Substitutions in a nanobody against a Hyphomicrobiales helix-turn-helix protein

The target was a helix-turn-helix protein from Hyphomicrobiales: MVTARQIRAARAWLGWSQQDLADRSKVAKRTIAEFELGNRVPYDRTLRDLKEALEAAGIIFQFDGMSGTGISGPSEQLGRRLIEGTDGN

The starting nanobody, numbered sequentially along its chain, was: QVQLQESGGGLVQAGGSLRLSCAASERTFSDYAMGWFRQAPGREREFLAQISYSGRYTYYAESVKDRTTISRDNAKNTVYLEMNNLNADDTGIYFCAASPTYTGGREEYYEYWGQGTQVTVSS

Folding the sequences together gives this model.
Amino acid sequence: MVTARQIRAARAWLGWSQQDLADRSKVAKRTIAEFELGNRVPYDRTLRDLKEALEAAGIIFQFDGMSGTGISGPSEQLGRRLIEGTDGN
Amino acid sequence: QVQLQESGGGLVQAGGSLRLSCAASERTFSDYAMGWFRQAPGREREFLAQISYSGRYTYYAESVKDRTTISRDNAKNTVYLEMNNLNADDTGIYFCAASPTYTGGREEYYEYWGQGTQVTVSS
Repeated sequence: MVTARQIRAARAWLGWSQQDLADRSKVAKRTIAEFELGNRVPYDRTLRDLKEALEAAGIIFQFDGMSGTGISGPSEQLGRRLIEGTDGN
Repeated sequence: QVQLQESGGGLVQAGGSLRLSCAASERTFSDYAMGWFRQAPGREREFLAQISYSGRYTYYAESVKDRTTISRDNAKNTVYLEMNNLNADDTGIYFCAASPTYTGGREEYYEYWGQGTQVTVSS
């Protein structure tokens, strides 16, 4: 399942705040914040809601077995530099 | 592993409507984005529609989006396809398929496929 690091990187790639992700996923912002801080792991259904909202925006999550290893996302518009997350692709 | 079975195919008159169902055999249905594809005789299989894990997001092939609806009922482990205003070009085998990702309509994203149900549109 998606990791906190992957969620944070995906939000950064898209330029989304935690509130933007909350609005899109219908997951409470506090839940997202606590997950990204490493304080709590949400239920699998909640992780799927976060995952699908980010995938609908064009994010692809990368795994090696059960380990999340990165993300890739949509290209930025021409005339503007990409705002890079952690994907390094 | 997900087993998928389509139903609701058959003979339909041109101008009519199609309503297909696809039942999944496993409780992990909500882990999958679901898609519908079709294949006309002698043609490559084409993507029609995809729906996300919760059903919140849908994506349609441009050629059919104005007359097609995908929906799902996770409590019943079932995905549906409705298509209106049918014509002869809609004849073919309709497949449901399951993907662990909601990132596109390309066949390589889909891990599990139903056997298909025949739809024949008569004039």

All structures and effects on binding were computed, and none was measured.

The first design changed the starting nanobody, the initial reference, by D31E in CDR1, where the aspartate formed a salt bridge with target R48. All told, the variant was predicted to bind about as well, and the substitution was not kept. E31 only grazed R48, suggesting that this particular salt bridge contributed little.

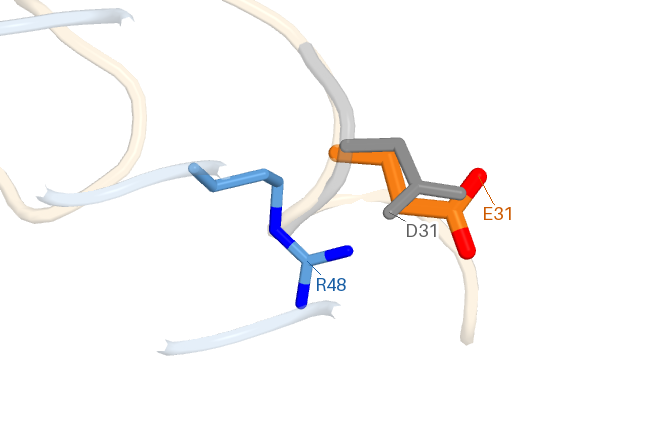
D31E beside target R48, with the old side chain in gray, the new one in orange and the target in blue. Throughout, dashed lines are the polar contacts of just the one model drawn; the text counts only contacts that most of the models share.

The second design combined S30D and D31Y with Y53R in CDR2. S30 and D31 both contacted target R48, while Y53 lay against the target's helical R48, K51, E52 and E55 and hydrogen-bonded to K51 and E55. Carrying these substitutions, the modelled complex appeared far less stable than the reference. The binder could not be placed reliably. Loss of the tyrosine was a plausible cause, although its effect was not isolated.

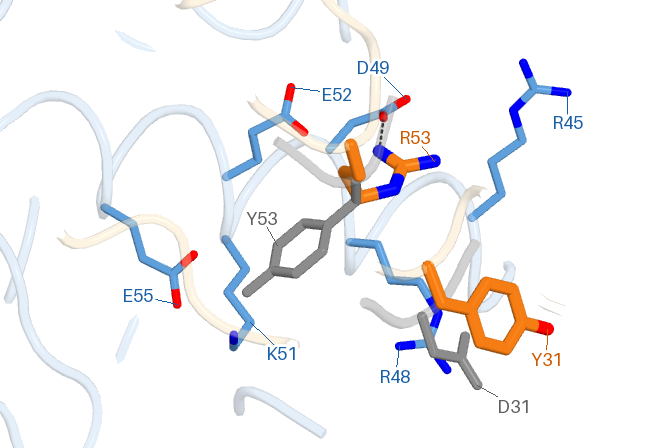
Y53R and D31Y with target R48, K51, E52 and E55.

Y53W was next paired with T101F, enlarging both that tyrosine and a CDR3 threonine that only brushed target K51 and E55. With these swapped in, the nanobody ended up a much weaker binder in the prediction. No dependable binding mode emerged, possibly because the larger rings crowded the target helix.

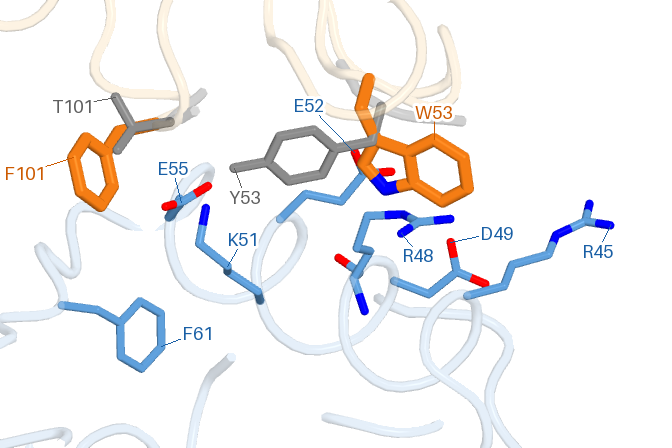
Y53W and T101F with target R48, K51, E52, E55 and F61.

R56L and Y57T altered adjacent CDR2 residues. R56 formed salt bridges with target D49 and E52, touched K26 and hydrogen-bonded to the S25 backbone. Y57 covered target E52, A53 and A56 and bonded to the R24 backbone. Overall, the variant was predicted to bind far more weakly. Its position was uncertain, probably reflecting the joint loss of a complementary charge and a broad aromatic surface.

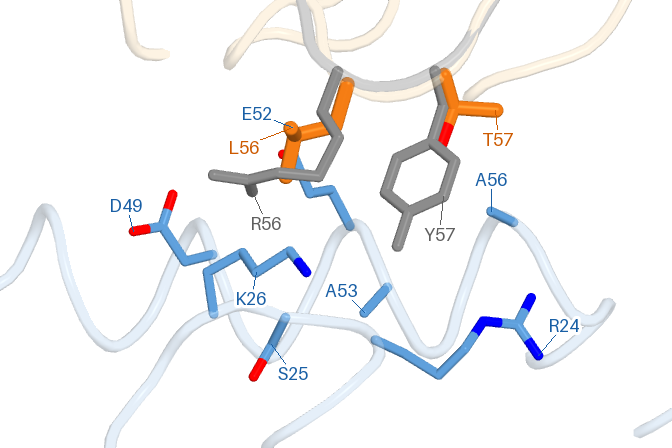
Y57T and R56L overlaid on the reference pose, with target R24, S25, D49, E52 and A56.

In CDR3, Y102M replaced a ring resting on target E55 and A56, and T103Y replaced a threonine touching target E55 and I60. The computed complex appeared less stable than the reference. M102 contacted target E52, E55 and A56 but lost a backbone hydrogen bond to E55, and binder Y53 no longer lay against target K51. These losses may have outweighed a new hydrogen bond from Y103 to the target's F61 backbone.

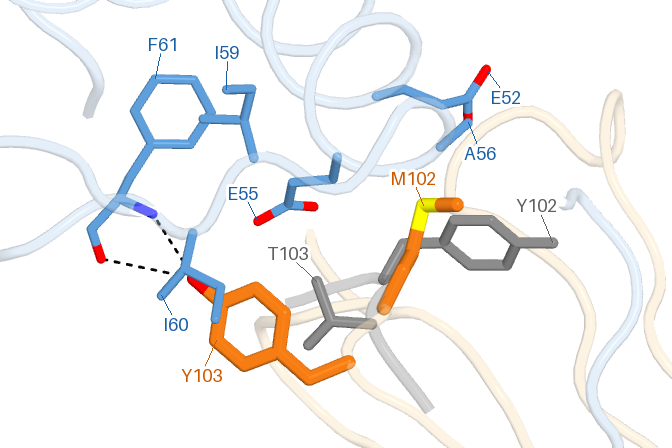
T103Y and Y102M with target E55, A56, I60 and F61.

Y53D was tested alone, replacing the ring that spanned the target helix from R48 to E55. With aspartate swapped in, the nanobody became a much weaker predicted binder and had no well-defined placement. A short carboxylate could not be expected to cover the same surface, and it was probably also repelled by target E52 and E55.

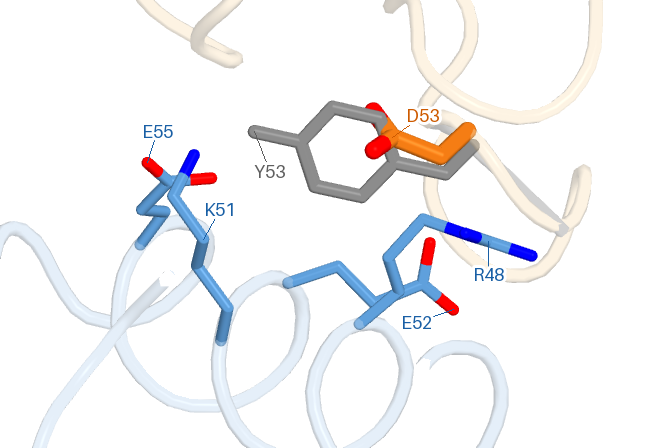
Y53D overlaid on the reference pose, with target R48, K51, E52 and E55.

Y53N put a neutral amide at the same helix contact, accompanied by T103I beside target E55 and I60. Taken together, the substitutions were predicted to weaken binding greatly. Contacts could not be assigned. The result was consistent with a need for the ring at binder position 53 even when no charge was introduced, though T103I may have contributed.

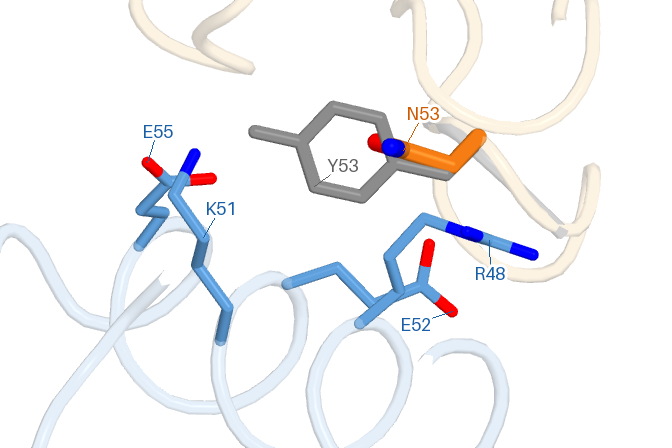
Y53N overlaid on the reference pose, with target R48, K51, E52 and E55.

The next design carried S54K, R56W and T103S. S54 hydrogen-bonded to target E52 through both backbone and side chain, R56 paired with target D49 and E52, and T103 touched target E55 and I60. This complex appeared far less stable than the reference in the model, and its geometry was unresolved. The bulky CDR2 replacements likely disrupted the polar contacts around E52.

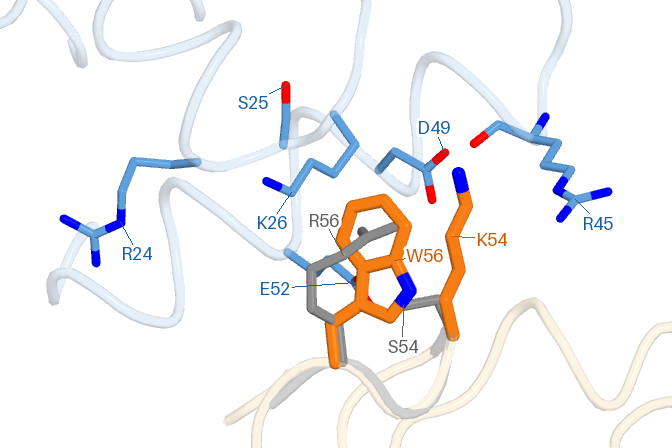
R56W and S54K overlaid on the reference pose, with target S25, K26, D49 and E52.

S54H and T103H placed histidines at the serine bonded to target E52 and the threonine beside target I60. With both swapped in, the nanobody was computed to be a much weaker binder, without a reliable orientation. As with lysine, a large residue may not have fitted where serine 54 approached the carboxylate, but neither replacement was tested alone.

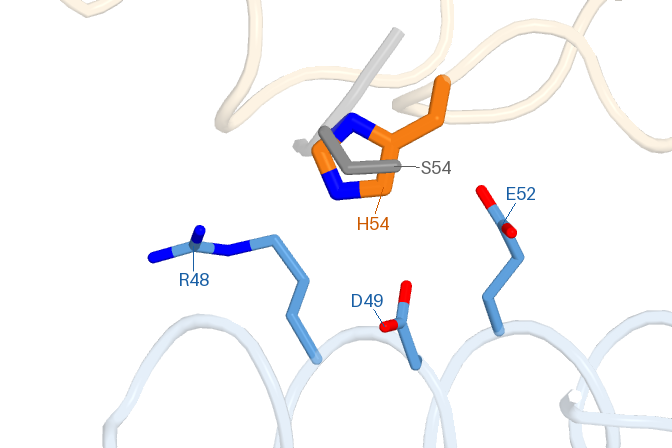
S54H with target R48, D49 and E52.

R56Y, T101H and Y102V changed the arginine paired with target D49 and E52, the threonine near target K51 and E55, and the ring over target E55 and A56. All told, the variant was predicted to bind more weakly. Y56 touched target K26 and N89 without salt bridges, H101 hydrogen-bonded to E55, and V102 kept its backbone bond to E55 but left A56. Binder Y59 and Y109 gained contacts while T103 lost its own. The gains apparently did not make up for the losses, among them the charge pairing.

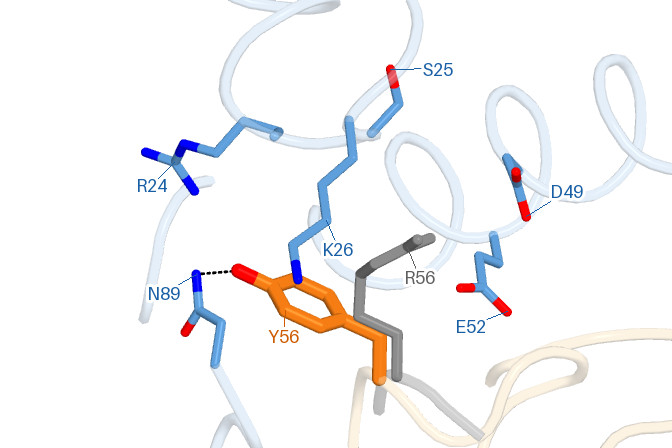
R56Y with target K26, D49, E52 and N89.

S52Q lengthened another serine hydrogen-bonded to target E52, and Y57E replaced the ring over target E52, A53 and A56. Carrying this pair, the modelled complex appeared much less stable than the reference. No trustworthy arrangement was found. Crowding by glutamine and repulsion between the new glutamate and target E52 were both possible explanations.

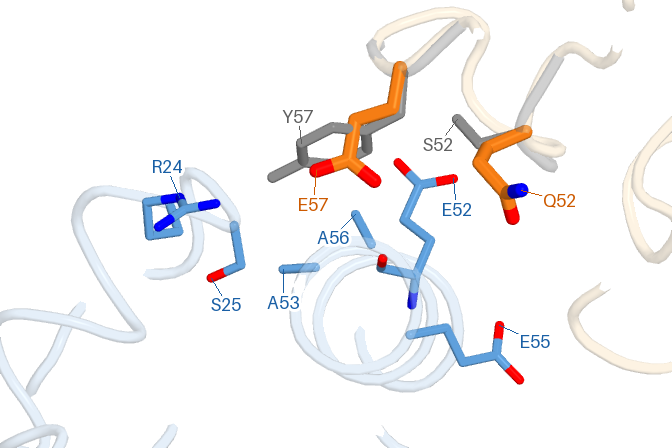
Y57E and S52Q overlaid on the reference pose, with target R24, E52, A53 and A56.

Y57F removed the hydroxyl from the tyrosine bonded to the target's R24 backbone, and G104R added a side chain at a CDR3 position with no persistent contact. With these swapped in, the nanobody ended up a stronger predicted binder and became the reference. F57 lost the hydrogen bond but still covered target E52, A53 and A56, implying that the ring mattered more than the hydroxyl. The binder shifted, R104 bonded to the target's A56 backbone, and T103 drew away from target E55 and I60. Either substitution could have produced the gain.

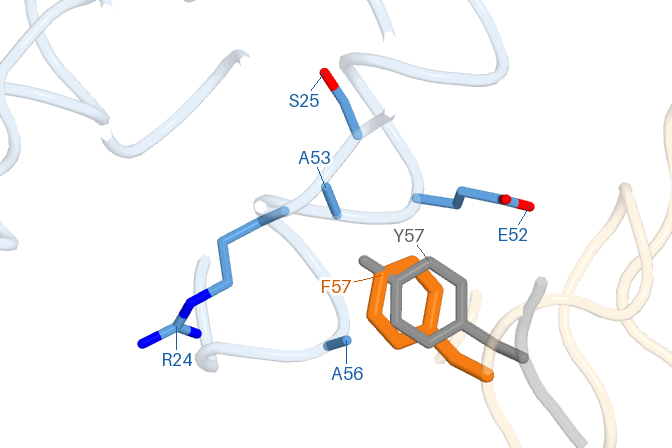
Y57F with target R24, E52, A53 and A56.

On this background, P100L changed a proline whose backbone bonded to target K51, and E107P changed a residue with no lasting target contact. The computed complex appeared less stable than the reference. L100 kept the backbone bond and P107 remained out of contact, but the binder moved and its R56 lost the salt bridge to target D49. Relocating a proline may have reshaped CDR3.

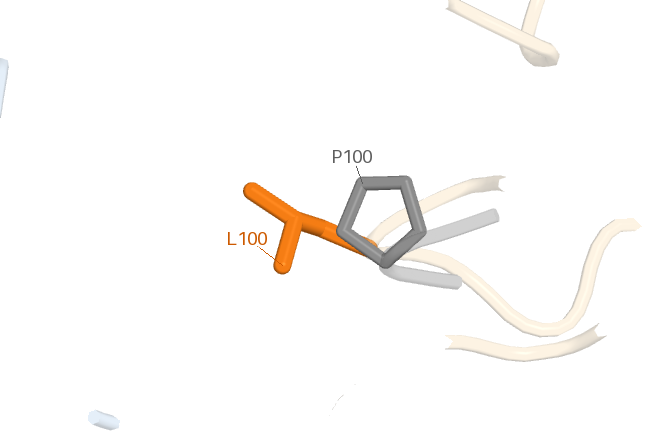
P100L, with no target residue near enough to be drawn.

Y110F removed a hydroxyl from a CDR3 tyrosine that made no sustained contact with the target. The variant was predicted to bind more strongly and became the reference. F110 also stayed off the target, yet the binder repositioned: T101 met target E55, and R104 lay against target A56 instead of hydrogen-bonding to it. The contacts did not readily explain the gain, which may have arisen indirectly through loop conformation.

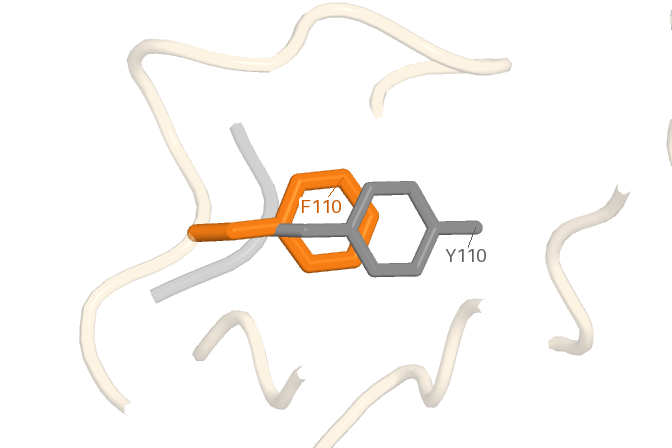
Y110F, with no target residue near enough to be drawn.

Y59T, P100Q and T103S followed. Y59 and T103 only skimmed target N89 and I60, respectively, and P100 bonded through its backbone to target K51. Carrying all three, the modelled complex appeared more stable than the reference and replaced it. Q100 retained the backbone bond, while T59 and S103 made no consistent contact. Binder S30 added a hydrogen bond to target R48, R104 bonded to the target's E55 backbone, and T101 left E55. The benefit thus seemed indirect and could not be assigned to one substitution.

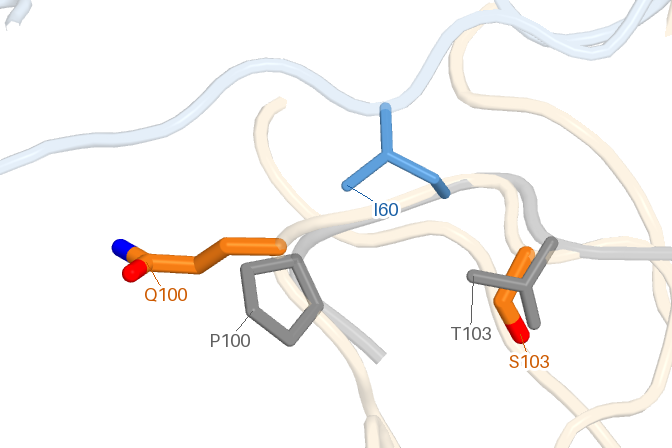
P100Q and T103S with target I60.

Y53W was then tested alone, at the tyrosine that still hydrogen-bonded to target K51 and E55. With tryptophan swapped in, the nanobody ended up a weaker predicted binder. W53 lay against target R45, R48 and E52 and bonded to E52, but no longer reached K51 or E55. Binder S30 lost its bonds to target R48, although R104 gained contact with target G58. An aromatic ring alone was apparently insufficient, with tyrosine's size and hydroxyl better suited to this helix.

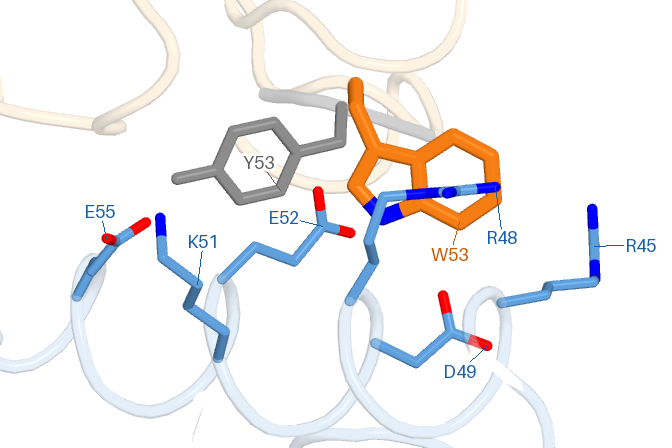
Y53W with target R45, R48, K51, E52 and E55.

S52Y introduced a large ring in place of a serine that touched and hydrogen-bonded to target E52. The variant was predicted to bind far more weakly, and its placement was indeterminate. This single substitution suggested that binder position 52 had little room for added bulk.

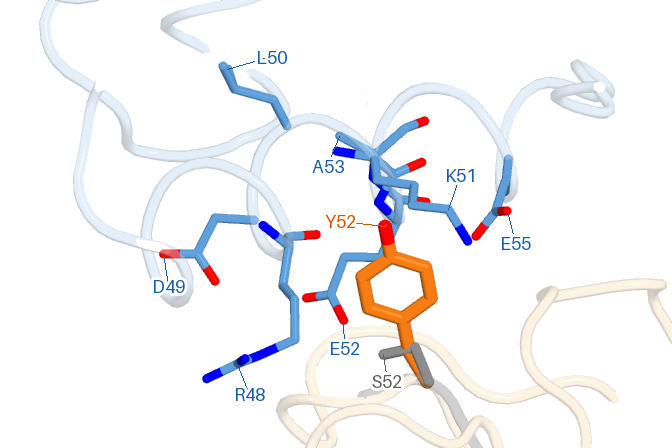
S52Y overlaid on the reference pose, with target D49, K51, E52, A53 and E55.

S52T made a smaller change at that serine and was combined with R56Y. In the reference, R56 paired with target E52, lay along S25 and K26, and bonded to the R24 and S25 backbones. Carrying both substitutions, the computed complex appeared far less stable. T52 preserved the serine's contacts, but Y56 made only a backbone bond to target N89. The binder shifted, gaining CDR3 contacts with target E55, F63 and G65 while losing the bonds from S30 to target R48 and from the Y53 backbone to target E52. Loss of the arginine was the likelier cause, although a cost from T52 could not be excluded.

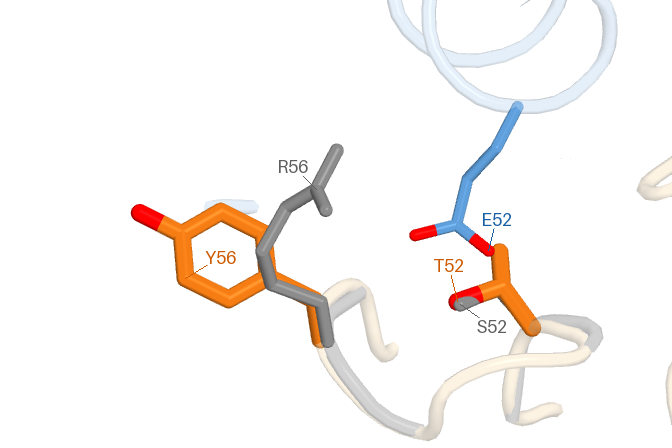
R56Y and S52T with target E52, the earlier binder overlaid on the new pose.

The best design carried Y57F, Y59T, P100Q, T103S, G104R and Y110F. It was predicted to bind far better than the starting nanobody, and its interface was modelled with confidence. Its sequence was: QVQLQESGGGLVQAGGSLRLSCAASERTFSDYAMGWFRQAPGREREFLAQISYSGRFTTYAESVKDRTTISRDNAKNTVYLEMNNLNADDTGIYFCAASQTYSRGREEYFEYWGQGTQVTVSS

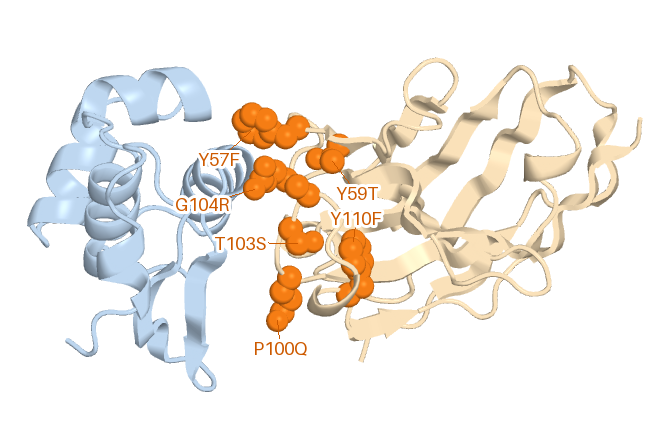
The final complex, with the target in pale blue, the binder in pale orange and the substituted side chains as orange spheres.

The predictions favored a binder that held the target helix around E52 through CDR2. This meant small hydroxyl-bearing residues at binder positions 52 and 54, arginine at 56 to pair with the glutamate and reach the target's R24 and S25 backbones, tyrosine at 53 to span target R48 to E55, and an aromatic ring at 57 over target A53 and A56. On one flank, binder S30 and an acidic residue at 31 faced target R48. On the other, the backbones of binder positions 100 and 102 bonded to target K51 and E55, with Y102 and R104 covering A56.

Predicted gains came with preserving the CDR2 core, apart from the hydroxyl at 57, while varying its surroundings, chiefly CDR3 and including residues outside the interface. The predictions disfavored bulk at 52 or 54, removal of R56, nonaromatic residues at 57 or 102, and every tested replacement of Y53, although single substitutions established these penalties only at 52 and 53.